Mutations in an antibody Fv against a Bizionia heavy metal-binding domain-containing protein

Target sequence: MIVTTTASVEGYKIIEYKGLVSASTVHSKVTSFMYRVEKFLESMEDNIDEAKQDALEKLQVKTQAINANAIVGVTIDMKTDTNTGYILLSVTGTAVTII

Starting Fv: VH: EVQLVESGGGLIQPGGSLRLSCAASGFTISSSVMSWVRQAPGKGLEWVSVIRRSGGTLYADSVKGRFTISRDNSKNTLYLQMSSLRAEDTAVYYCAREKAALLAYWGQGTMVTVSS VL: DIQMTQSPFTLSASVGDRVTITCRASQSINDNLNWYQQKPGKAPKLLIYAAFILQSGVPSRFSGSESGTDFTLTISSLQPEDFATYYCQQDLIYPYTFGQGTKVEIK

Computed backbone of the complex, before any changes:
Amino acid sequence: MIVTTTASVEGYKIIEYKGLVSASTVHSKVTSFMYRVEKFLESMEDNIDEAKQDALEKLQVKTQAINANAIVGVTIDMKTDTNTGYILLSVTGTAVTII
Amino acid sequence: EVQLVESGGGLIQPGGSLRLSCAASGFTISSSVMSWVRQAPGKGLEWVSVIRRSGGTLYADSVKGRFTISRDNSKNTLYLQMSSLRAEDTAVYYCAREKAALLAYWGQGTMVTVSS
Amino acid sequence: DIQMTQSPFTLSASVGDRVTITCRASQSINDNLNWYQQKPGKAPKLLIYAAFILQSGVPSRFSGSESGTDFTLTISSLQPEDFATYYCQQDLIYPYTFGQGTKVEIK
Repeated sequence: MIVTTTASVEGYKIIEYKGLVSASTVHSKVTSFMYRVEKFLESMEDNIDEAKQDALEKLQVKTQAINANAIVGVTIDMKTDTNTGYILLSVTGTAVTII
Repeated sequence: EVQLVESGGGLIQPGGSLRLSCAASGFTISSSVMSWVRQAPGKGLEWVSVIRRSGGTLYADSVKGRFTISRDNSKNTLYLQMSSLRAEDTAVYYCAREKAALLAYWGQGTMVTVSS
Repeated sequence: DIQMTQSPFTLSASVGDRVTITCRASQSINDNLNWYQQKPGKAPKLLIYAAFILQSGVPSRFSGSESGTDFTLTISSLQPEDFATYYCQQDLIYPYTFGQGTKVEIK
């Protein structure tokens, strides 16, 4: 499935707009930050990558459920809870049919 | 076809150790998010642990420090090493594959009984 | 942790009845709510995900709804194969948490 931040897909025509789709997930905080900055940054990168993958998969499953074949105009919002260190990630896009 | 087959359950005394296995077929465990979920007899479902795509692990507070989730990618097998077992760990243990954070694929479960 | 409070614990119904099961999350989970069916001696089976969406192969008599942190599973016309235990579960944040279950029994 094509998932893009652009409003359209070069070489394809949007023939139907199926509506807004969104998904969210939360991932755990970094566990080793007190010791080493480099280990803290590596752990944070892993958490962000897992959260992005989960949120995008949720978004694609929802898009398939409404019989769309692409998602355009995707935005990704990420927020870290400063008290807990959890990562909140939200993705939103427009489900479309392209040919 | 996705299939998950748990094994290694049995009767064990409190304080003992046991390793559960979950043989996977129809997909590659190393690139998948895999969980253990347990159900005490006559009770509800309790999430136990997850191993993420990166190999990172998370545990329920009830088992943290006593259980270890791992995988052997060459055997396409998920493990749950249980130690310092308690009576409250008595349950059917299911392995499950998460897809899009959904527990859509479950094994048949393996029974662990912790009793004197 | 997010607690999922499910009611009722047990529900007696006849074939053809409309059955409603409720689940409340202890905090906002948006639509990150799943419903499972479990028959004795079997693993749970995913019925509904994202609060509303039927899993492939699930009959259309099953439906989900949400109002804030309150979620509802509805079976519009109960069939003999629907006598089972039903669980809600949140998948927003680990640890994933389940409701206590609702056993739907023959009246």

The site on this Bizionia protein combines a helical surface with neighbouring strand residues. The helical part is acidic at one end (Asp46, Glu50, Asp54, Glu57) and turns basic and nonpolar at the other (Lys58, Val61, Lys62, Ala65), while the strand part includes Ser24 to Ser28 and Tyr86. In the starting design, CDR-H2 faces the acidic end and the light chain covers the lysines and the strands.

Binder residues carry the prefix H: (heavy chain) or L: (light chain), and target residues have none. Numbering is sequential along each chain and follows no antibody scheme. All structures and binding effects are predicted from modelled interfaces, and none is measured. Each variant is built on the current lead and compared with it.

(1) What H:lysine 99 to tyrosine does, in essence, is improve predicted binding. The CDR-H3 lysine only grazes Glu57, whereas the tyrosine rests against both Glu57 and Val61. A broad ring probably covers this partly nonpolar stretch of helix better than a flexible, charged chain. The variant becomes the current lead.

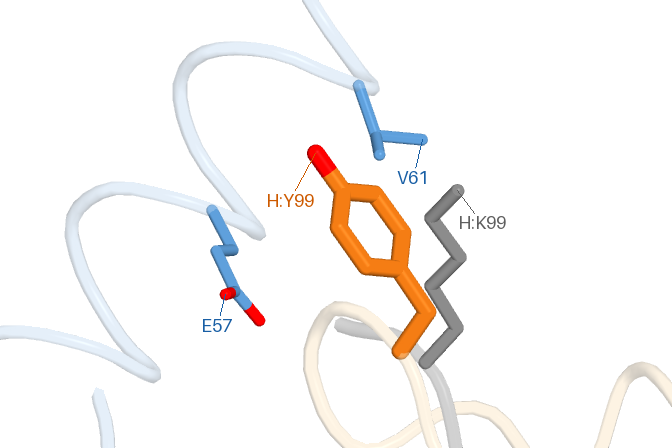
H:lysine 99 to tyrosine beside Glu57 and Val61, with the old side chain in gray, the new one in orange and target residues in blue. Only one of the repeated predictions is pictured each time, with dashes for its possible hydrogen bonds; the text counts only contacts that most of the models share.

(2) Versus the current lead, H:arginine 52 to glutamate is predicted to bind worse. In CDR-H2, the arginine hydrogen-bonds to Asn47 and lies against Glu50. Glutamate still touches Glu50 but loses the hydrogen bond and brings like charges together, and L:Asn32 loses its bond to Ser24. In this setting, nothing appears to offset those costs.

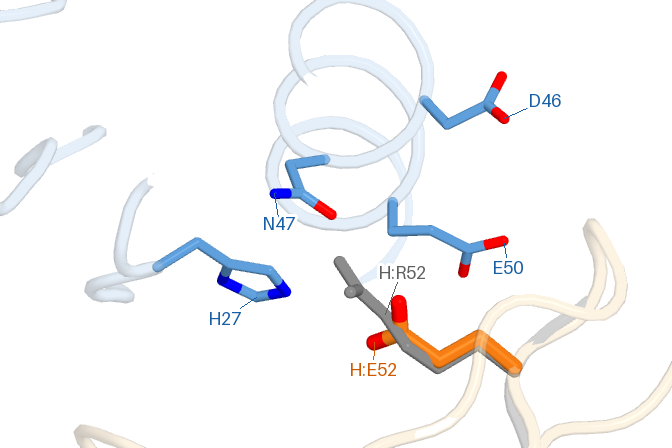
H:arginine 52 to glutamate, with His27, Asp46, Asn47 and Glu50.

(3) H:leucine 58 to threonine, L:tyrosine 49 to phenylalanine and L:aspartate 91 to tryptophan are assessed together. Predicted verdict: a large loss. Beforehand, H:Leu58 brushes Ser28, L:Tyr49 rests on Val61, and L:Asp91 holds Lys58 through a salt bridge and a backbone hydrogen bond. The variant cannot be placed reliably on the target, so its contacts are unknown. A bulky tryptophan beside Lys58 is a plausible cause, but it is not tested alone.

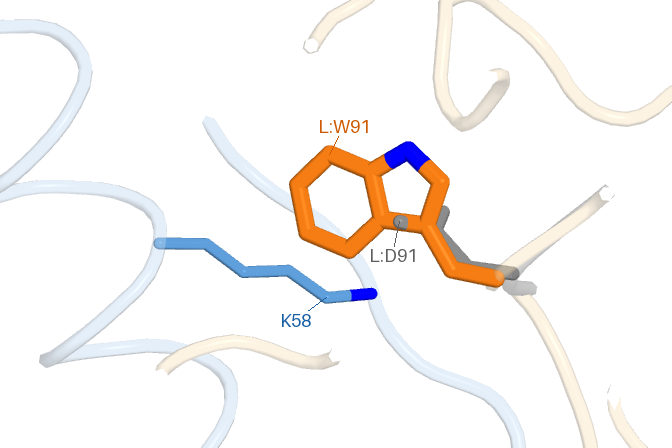
L:aspartate 91 to tryptophan, with Lys58.

(4) The effect of H:arginine 53 to lysine is to reduce predicted binding. This CDR-H2 arginine forms salt bridges with Glu50, Asp54 and Glu57, lies against Glu50 and Gln53, and makes a backbone hydrogen bond to Glu50. Lysine keeps only the Glu57 bridge. Positive charge alone seems insufficient, probably because a broad guanidinium group can span neighbouring carboxylates that a single amino group cannot.

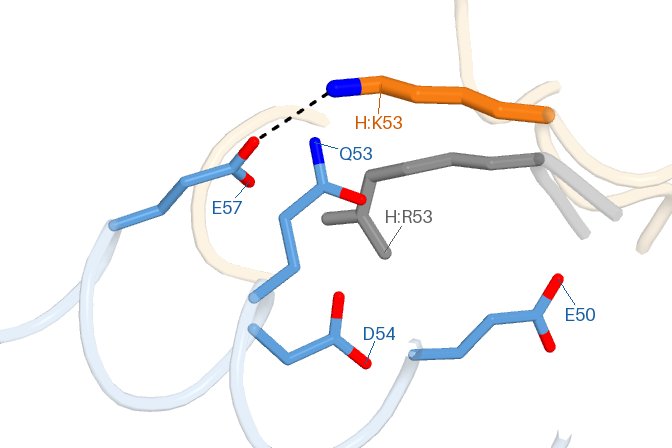
H:arginine 53 to lysine, with Glu50, Gln53, Asp54 and Glu57.

(5) Relative to the current lead, L:aspartate 91 to asparagine is expected to bind better. This CDR-L3 position keeps its backbone hydrogen bond to Lys58 but gives up the salt bridge, so the contacts do not explain the gain. Possibly a neutral amide costs less to shield from water than a carboxylate. L:Asn91 is carried forward.

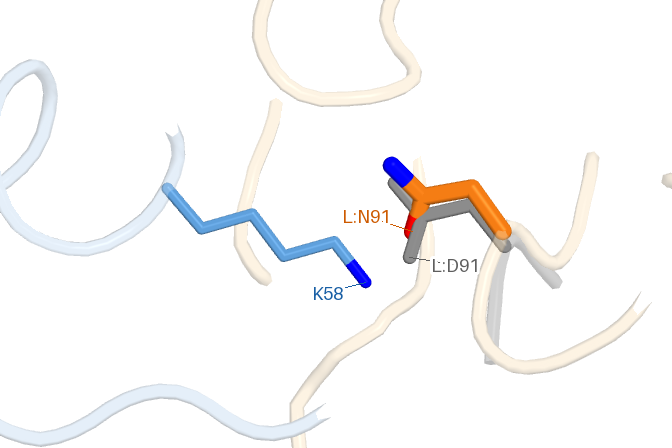
L:aspartate 91 to asparagine, with Lys58.

(6) For L:tyrosine 96 to phenylalanine, the computed verdict is roughly neutral. The CDR-L3 tyrosine makes only marginal contact with Asp54, and phenylalanine has no persistent contact with the target. The hydroxyl appears to contribute little, and the current lead keeps its tyrosine.

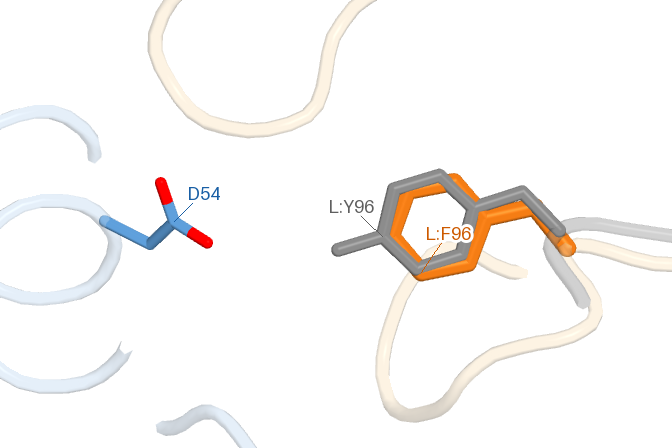
L:tyrosine 96 to phenylalanine, with Asp54.

(7) What L:tyrosine 49 to valine, L:asparagine 91 to glutamate and L:leucine 92 to aspartate do together is sharply reduce predicted binding. Valine scarcely reaches Val61, and glutamate trades the backbone hydrogen bond to Lys58 for a salt bridge. Aspartate makes backbone bonds with Val26 and His27 but lacks the leucine's packing against Thr25 and Val26. H:Ala100 also leaves Val61, while CDR-H2 gains polar contacts with Asp46. Lost nonpolar contact may outweigh the new polar pairs, though no single mutation can be blamed.

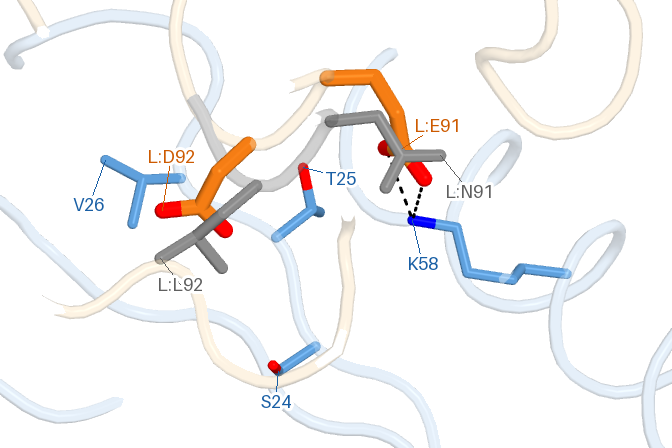
L:leucine 92 to aspartate and L:asparagine 91 to glutamate, with Ser24, Thr25, Val26 and Lys58.

(8) Compared with the current lead, H:glycine 56 to arginine binds worse in the model. The CDR-H2 glycine has no lasting target contact, while the arginine hydrogen-bonds to Asn47 and pairs with Glu50. Its neighbours rearrange, however. H:Arg52 exchanges its Asn47 bond for salt bridges to Glu50 and Asp54, H:Arg53 loses its packing and backbone bond with Glu50, and H:Glu98 comes near the like-charged Asp54. The extra arginine seems to compete for partners already in use.

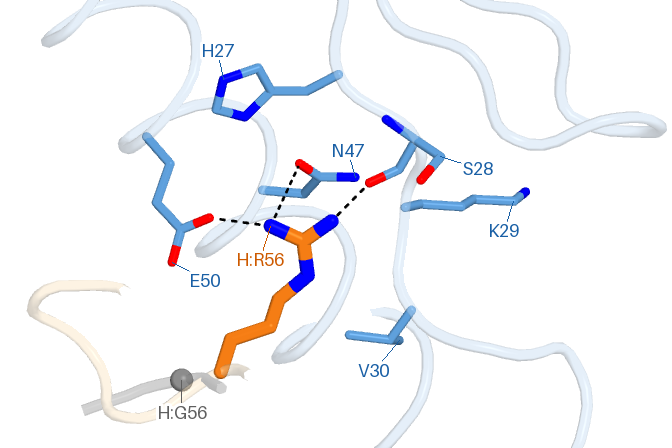
H:glycine 56 to arginine, with His27, Ser28, Lys29, Val30, Asn47 and Glu50.

(9) The mutation assessed is L:aspartate 31 to lysine. Predicted verdict: a large loss. The CDR-L1 aspartate forms a salt bridge with Lys62, and with lysine in its place the model finds no dependable binding arrangement. Turning an attraction into a repulsion at the basic end of the site is the likely reason.

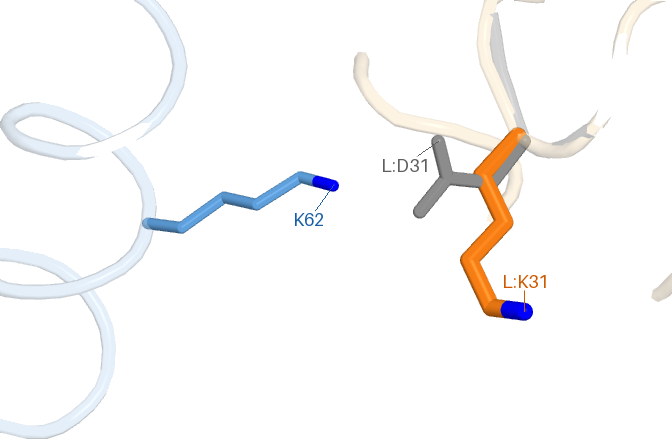
L:aspartate 31 to lysine beside Lys62, with the variant laid onto the earlier design's pose.

(10) The joint effect of H:arginine 52 to glutamine, L:alanine 50 to glutamate and L:isoleucine 93 to methionine is to lower predicted binding. Glutamine stays against Glu50 but drops the Asn47 hydrogen bond. L:Glu50 forms a salt bridge with Lys62, which alanine hardly touches, and methionine covers Val26 and Tyr86 as isoleucine does. The lost hydrogen bond echoes variant 2, but its share of the decline is not isolated.

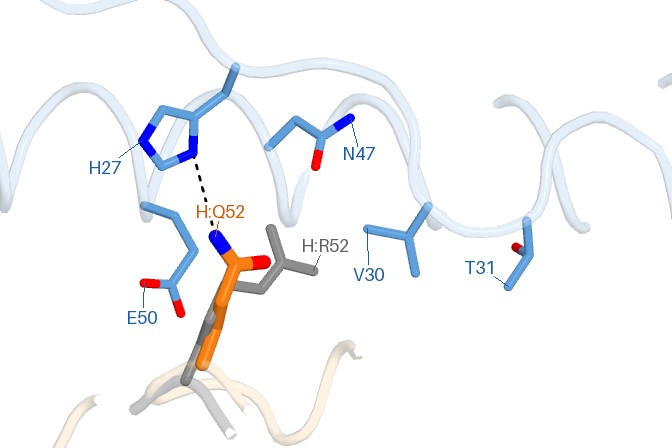
H:arginine 52 to glutamine, with His27, Val30, Thr31, Asn47 and Glu50.

(11) Versus the current lead, H:threonine 28 to alanine is predicted to bind about equally well. Neither side chain makes sustained contact with the target, which suggests that this CDR-H1 position lies outside the interface. The threonine stays.

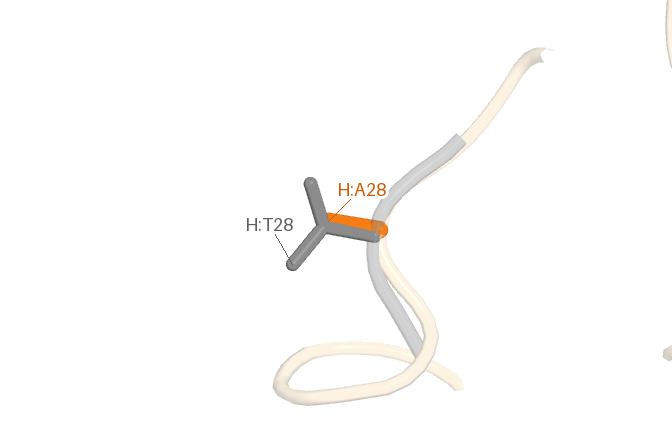
H:threonine 28 to alanine, with no target residue close enough to be drawn.

(12) For H:valine 33 to tyrosine, H:tyrosine 99 to tryptophan and L:isoleucine 53 to leucine combined, the computed verdict is a large loss. Where the CDR-H1 valine just reaches Glu50, tyrosine contacts and hydrogen-bonds to both Glu50 and Asp54. Tryptophan still covers Glu57 and Val61, and leucine still covers Lys62 and Ala65. However, H:Arg53 loses its packing and backbone bond with Glu50, as in variant 8, and H:Ala100 loses contact with Lys58. The larger rings may displace useful neighbours, although their effects cannot be separated.

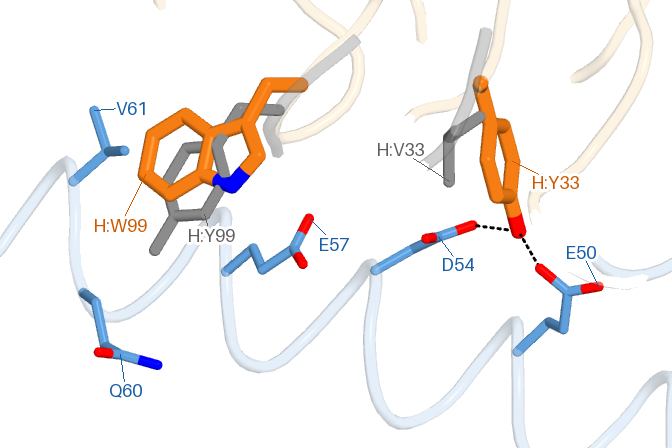
H:tyrosine 99 to tryptophan and H:valine 33 to tyrosine, with Glu50, Asp54, Glu57, Gln60 and Val61.

(13) What H:valine 33 to leucine, H:tyrosine 99 to histidine and L:tyrosine 49 to arginine do in combination is greatly weaken predicted binding. No trustworthy placement emerges, so new contacts cannot be described. The valine contributes little contact, but both tyrosines rest on Val61. Replacing them with more polar side chains, including a cation near the target's lysines, could account for the result.

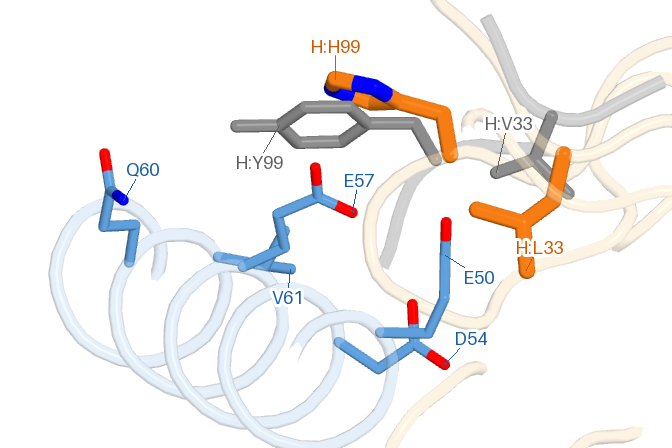
H:tyrosine 99 to histidine and H:valine 33 to leucine, with Glu50, Asp54, Glu57, Gln60 and Val61.

(14) Against the current lead, L:tyrosine 49 to tryptophan is expected to bind far worse. The larger ring extends this framework residue's contact from Val61 to Lys62 and Ala65, but L:Ile53 loses its contact with Lys62. Across the interface, H:Ser54 switches its hydrogen bond from Glu50 to Asp46, and H:Arg52 gains one to His27. These distant changes suggest that the extra bulk shifts the whole Fv into a poorer fit.

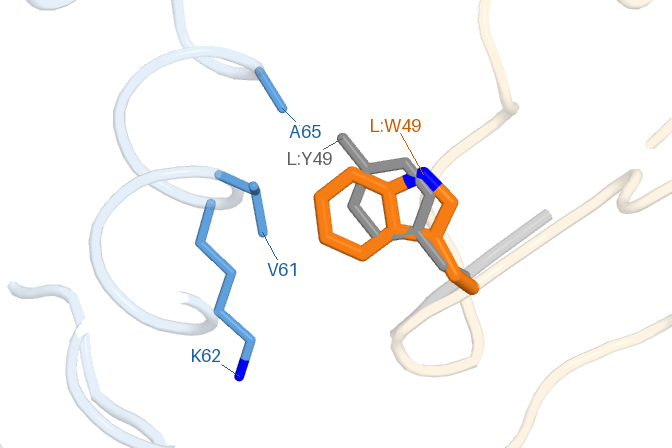
L:tyrosine 49 to tryptophan, with Val61, Lys62 and Ala65.

(15) H:arginine 52 to glutamate, H:alanine 101 to arginine and L:phenylalanine 52 to serine are assessed together. Predicted verdict: a gain. In CDR-H3, alanine only brushes Lys58, whereas arginine lies against Thr25, Asp54 and Lys58, forms a salt bridge with Asp54 and hydrogen-bonds to the Val26 backbone. H:Glu52 gives up the Asn47 bond for packing and a hydrogen bond with His27, although it sits near the acidic Glu50 and Asp54. H:Ser54 loses a hydrogen bond to Glu50 and comes to rest on Asp46, while neither residue at L:52 engages the target.

Because H:Glu52 alone is unfavourable in variant 2, its effect may depend on context, with the new arginine perhaps offsetting the local negative charge. All three mutations enter the current lead.

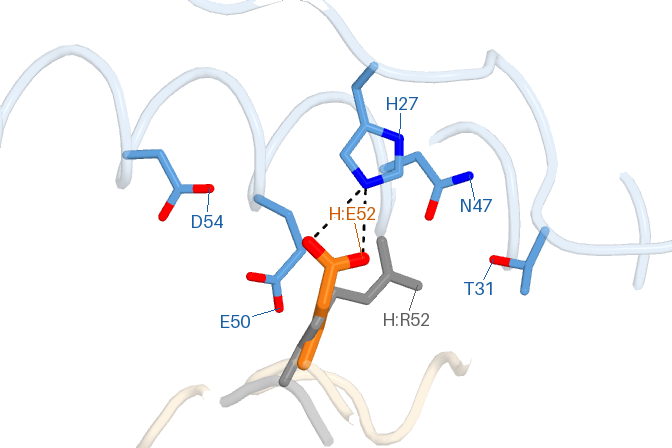
H:arginine 52 to glutamate, with His27, Thr31, Asn47, Glu50 and Asp54.

(16) The effect of H:arginine 101 to methionine is to reduce predicted binding. Methionine still lies against Asp54 and Lys58 but loses the salt bridge, the Val26 hydrogen bond and the Thr25 contact. H:Glu52 also stops packing against His27. New hydrogen bonds from H:Ser54 to Glu50 and from L:Leu92 to Thr25 do not compensate, suggesting that the arginine's charged tip matters as well as its length.

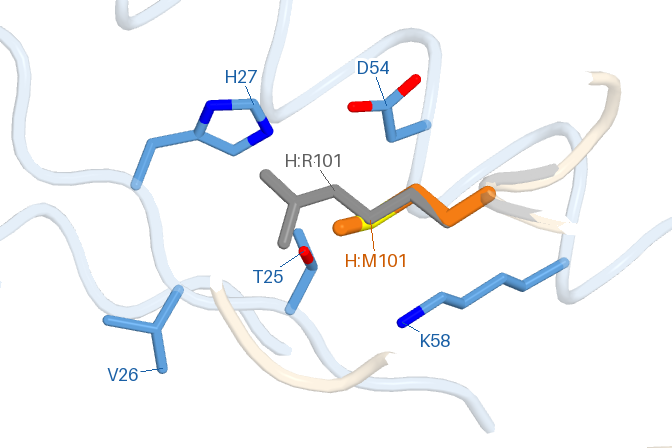
H:arginine 101 to methionine, with Thr25, Val26, His27, Asp54 and Lys58.

(17) Versus the current lead, H:arginine 101 to leucine is predicted to bind far worse. Leucine likewise keeps only the packing against Asp54 and Lys58. In addition, H:Ala100 leaves Val61 and L:Asn91 loses its backbone bond to Lys58, while H:Glu52 and H:Leu58 pick up Lys29. The shorter, branched side chain apparently disturbs its surroundings more than flexible methionine does.

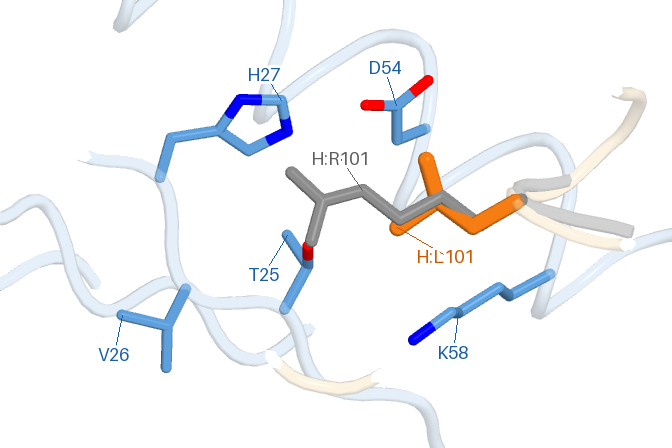
H:arginine 101 to leucine, with Thr25, Val26, His27, Asp54 and Lys58.

(18) For H:glutamate 52 to asparagine, the computed verdict is a loss. Asparagine removes the like-charge pairing with Glu50 and Asp54, and H:Ser54 regains a hydrogen bond to Glu50. The shorter side chain, however, touches only Glu50 and no longer reaches His27. As in variants 2 and 10, the less favoured residue here lacks a hydrogen bond to the target, which may matter more than its charge.

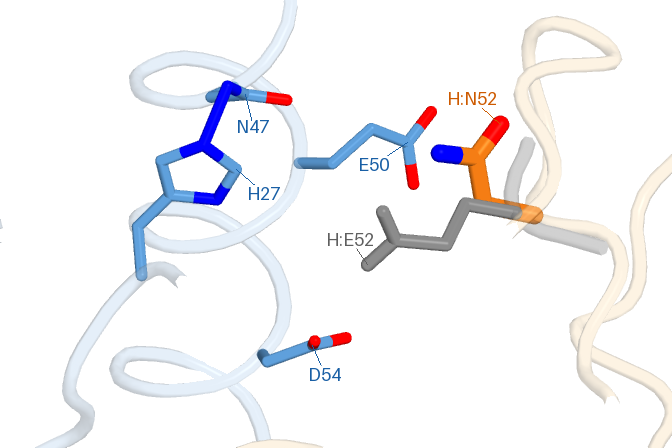
H:glutamate 52 to asparagine, with His27, Asn47, Glu50 and Asp54.

The best design overall is variant 15, which carries H:Glu52, H:Tyr99, H:Arg101, L:Ser52 and L:Asn91. It is predicted to bind far better than the starting Fv, and its interface is modelled with confidence.

Final Fv: VH: EVQLVESGGGLIQPGGSLRLSCAASGFTISSSVMSWVRQAPGKGLEWVSVIERSGGTLYADSVKGRFTISRDNSKNTLYLQMSSLRAEDTAVYYCAREYARLLAYWGQGTMVTVSS VL: DIQMTQSPFTLSASVGDRVTITCRASQSINDNLNWYQQKPGKAPKLLIYAASILQSGVPSRFSGSESGTDFTLTISSLQPEDFATYYCQQNLIYPYTFGQGTKVEIK

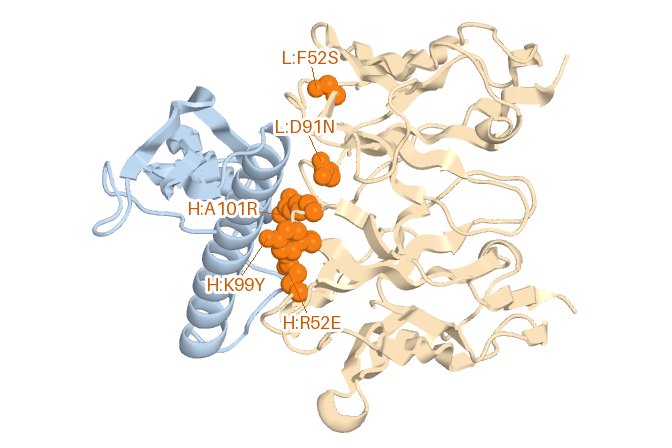
The whole final complex, with the target in pale blue, the binder in pale orange and the side chains that differ from the start as orange spheres.

At the acidic end of the site, the predictions favour arginine at H:53, spanning Glu50, Asp54 and Glu57, and at H:101, linking Asp54 to the Val26 backbone. Position H:52 appears to need a side chain that reaches a hydrogen-bond partner: arginine to Asn47 or, alongside H:Arg101, glutamate to His27. Around Val61, they favour tyrosine at H:99 and L:49, with H:Ala100 and L:Ile53 completing the cover of the helix. Lys62 is best met by aspartate at L:31, and Lys58 by neutral asparagine at L:91. On the strands, the final model retains nonpolar L:Leu92 and L:Ile93 against Thr25, Val26 and Tyr86, though neither is varied alone.

The predictions disfavour a positive charge at L:31, extra bulk at L:49, lysine at H:53, nonpolar replacements for H:Arg101 and a further arginine at H:56. Added contacts tend not to help when they displace those a neighbour already makes.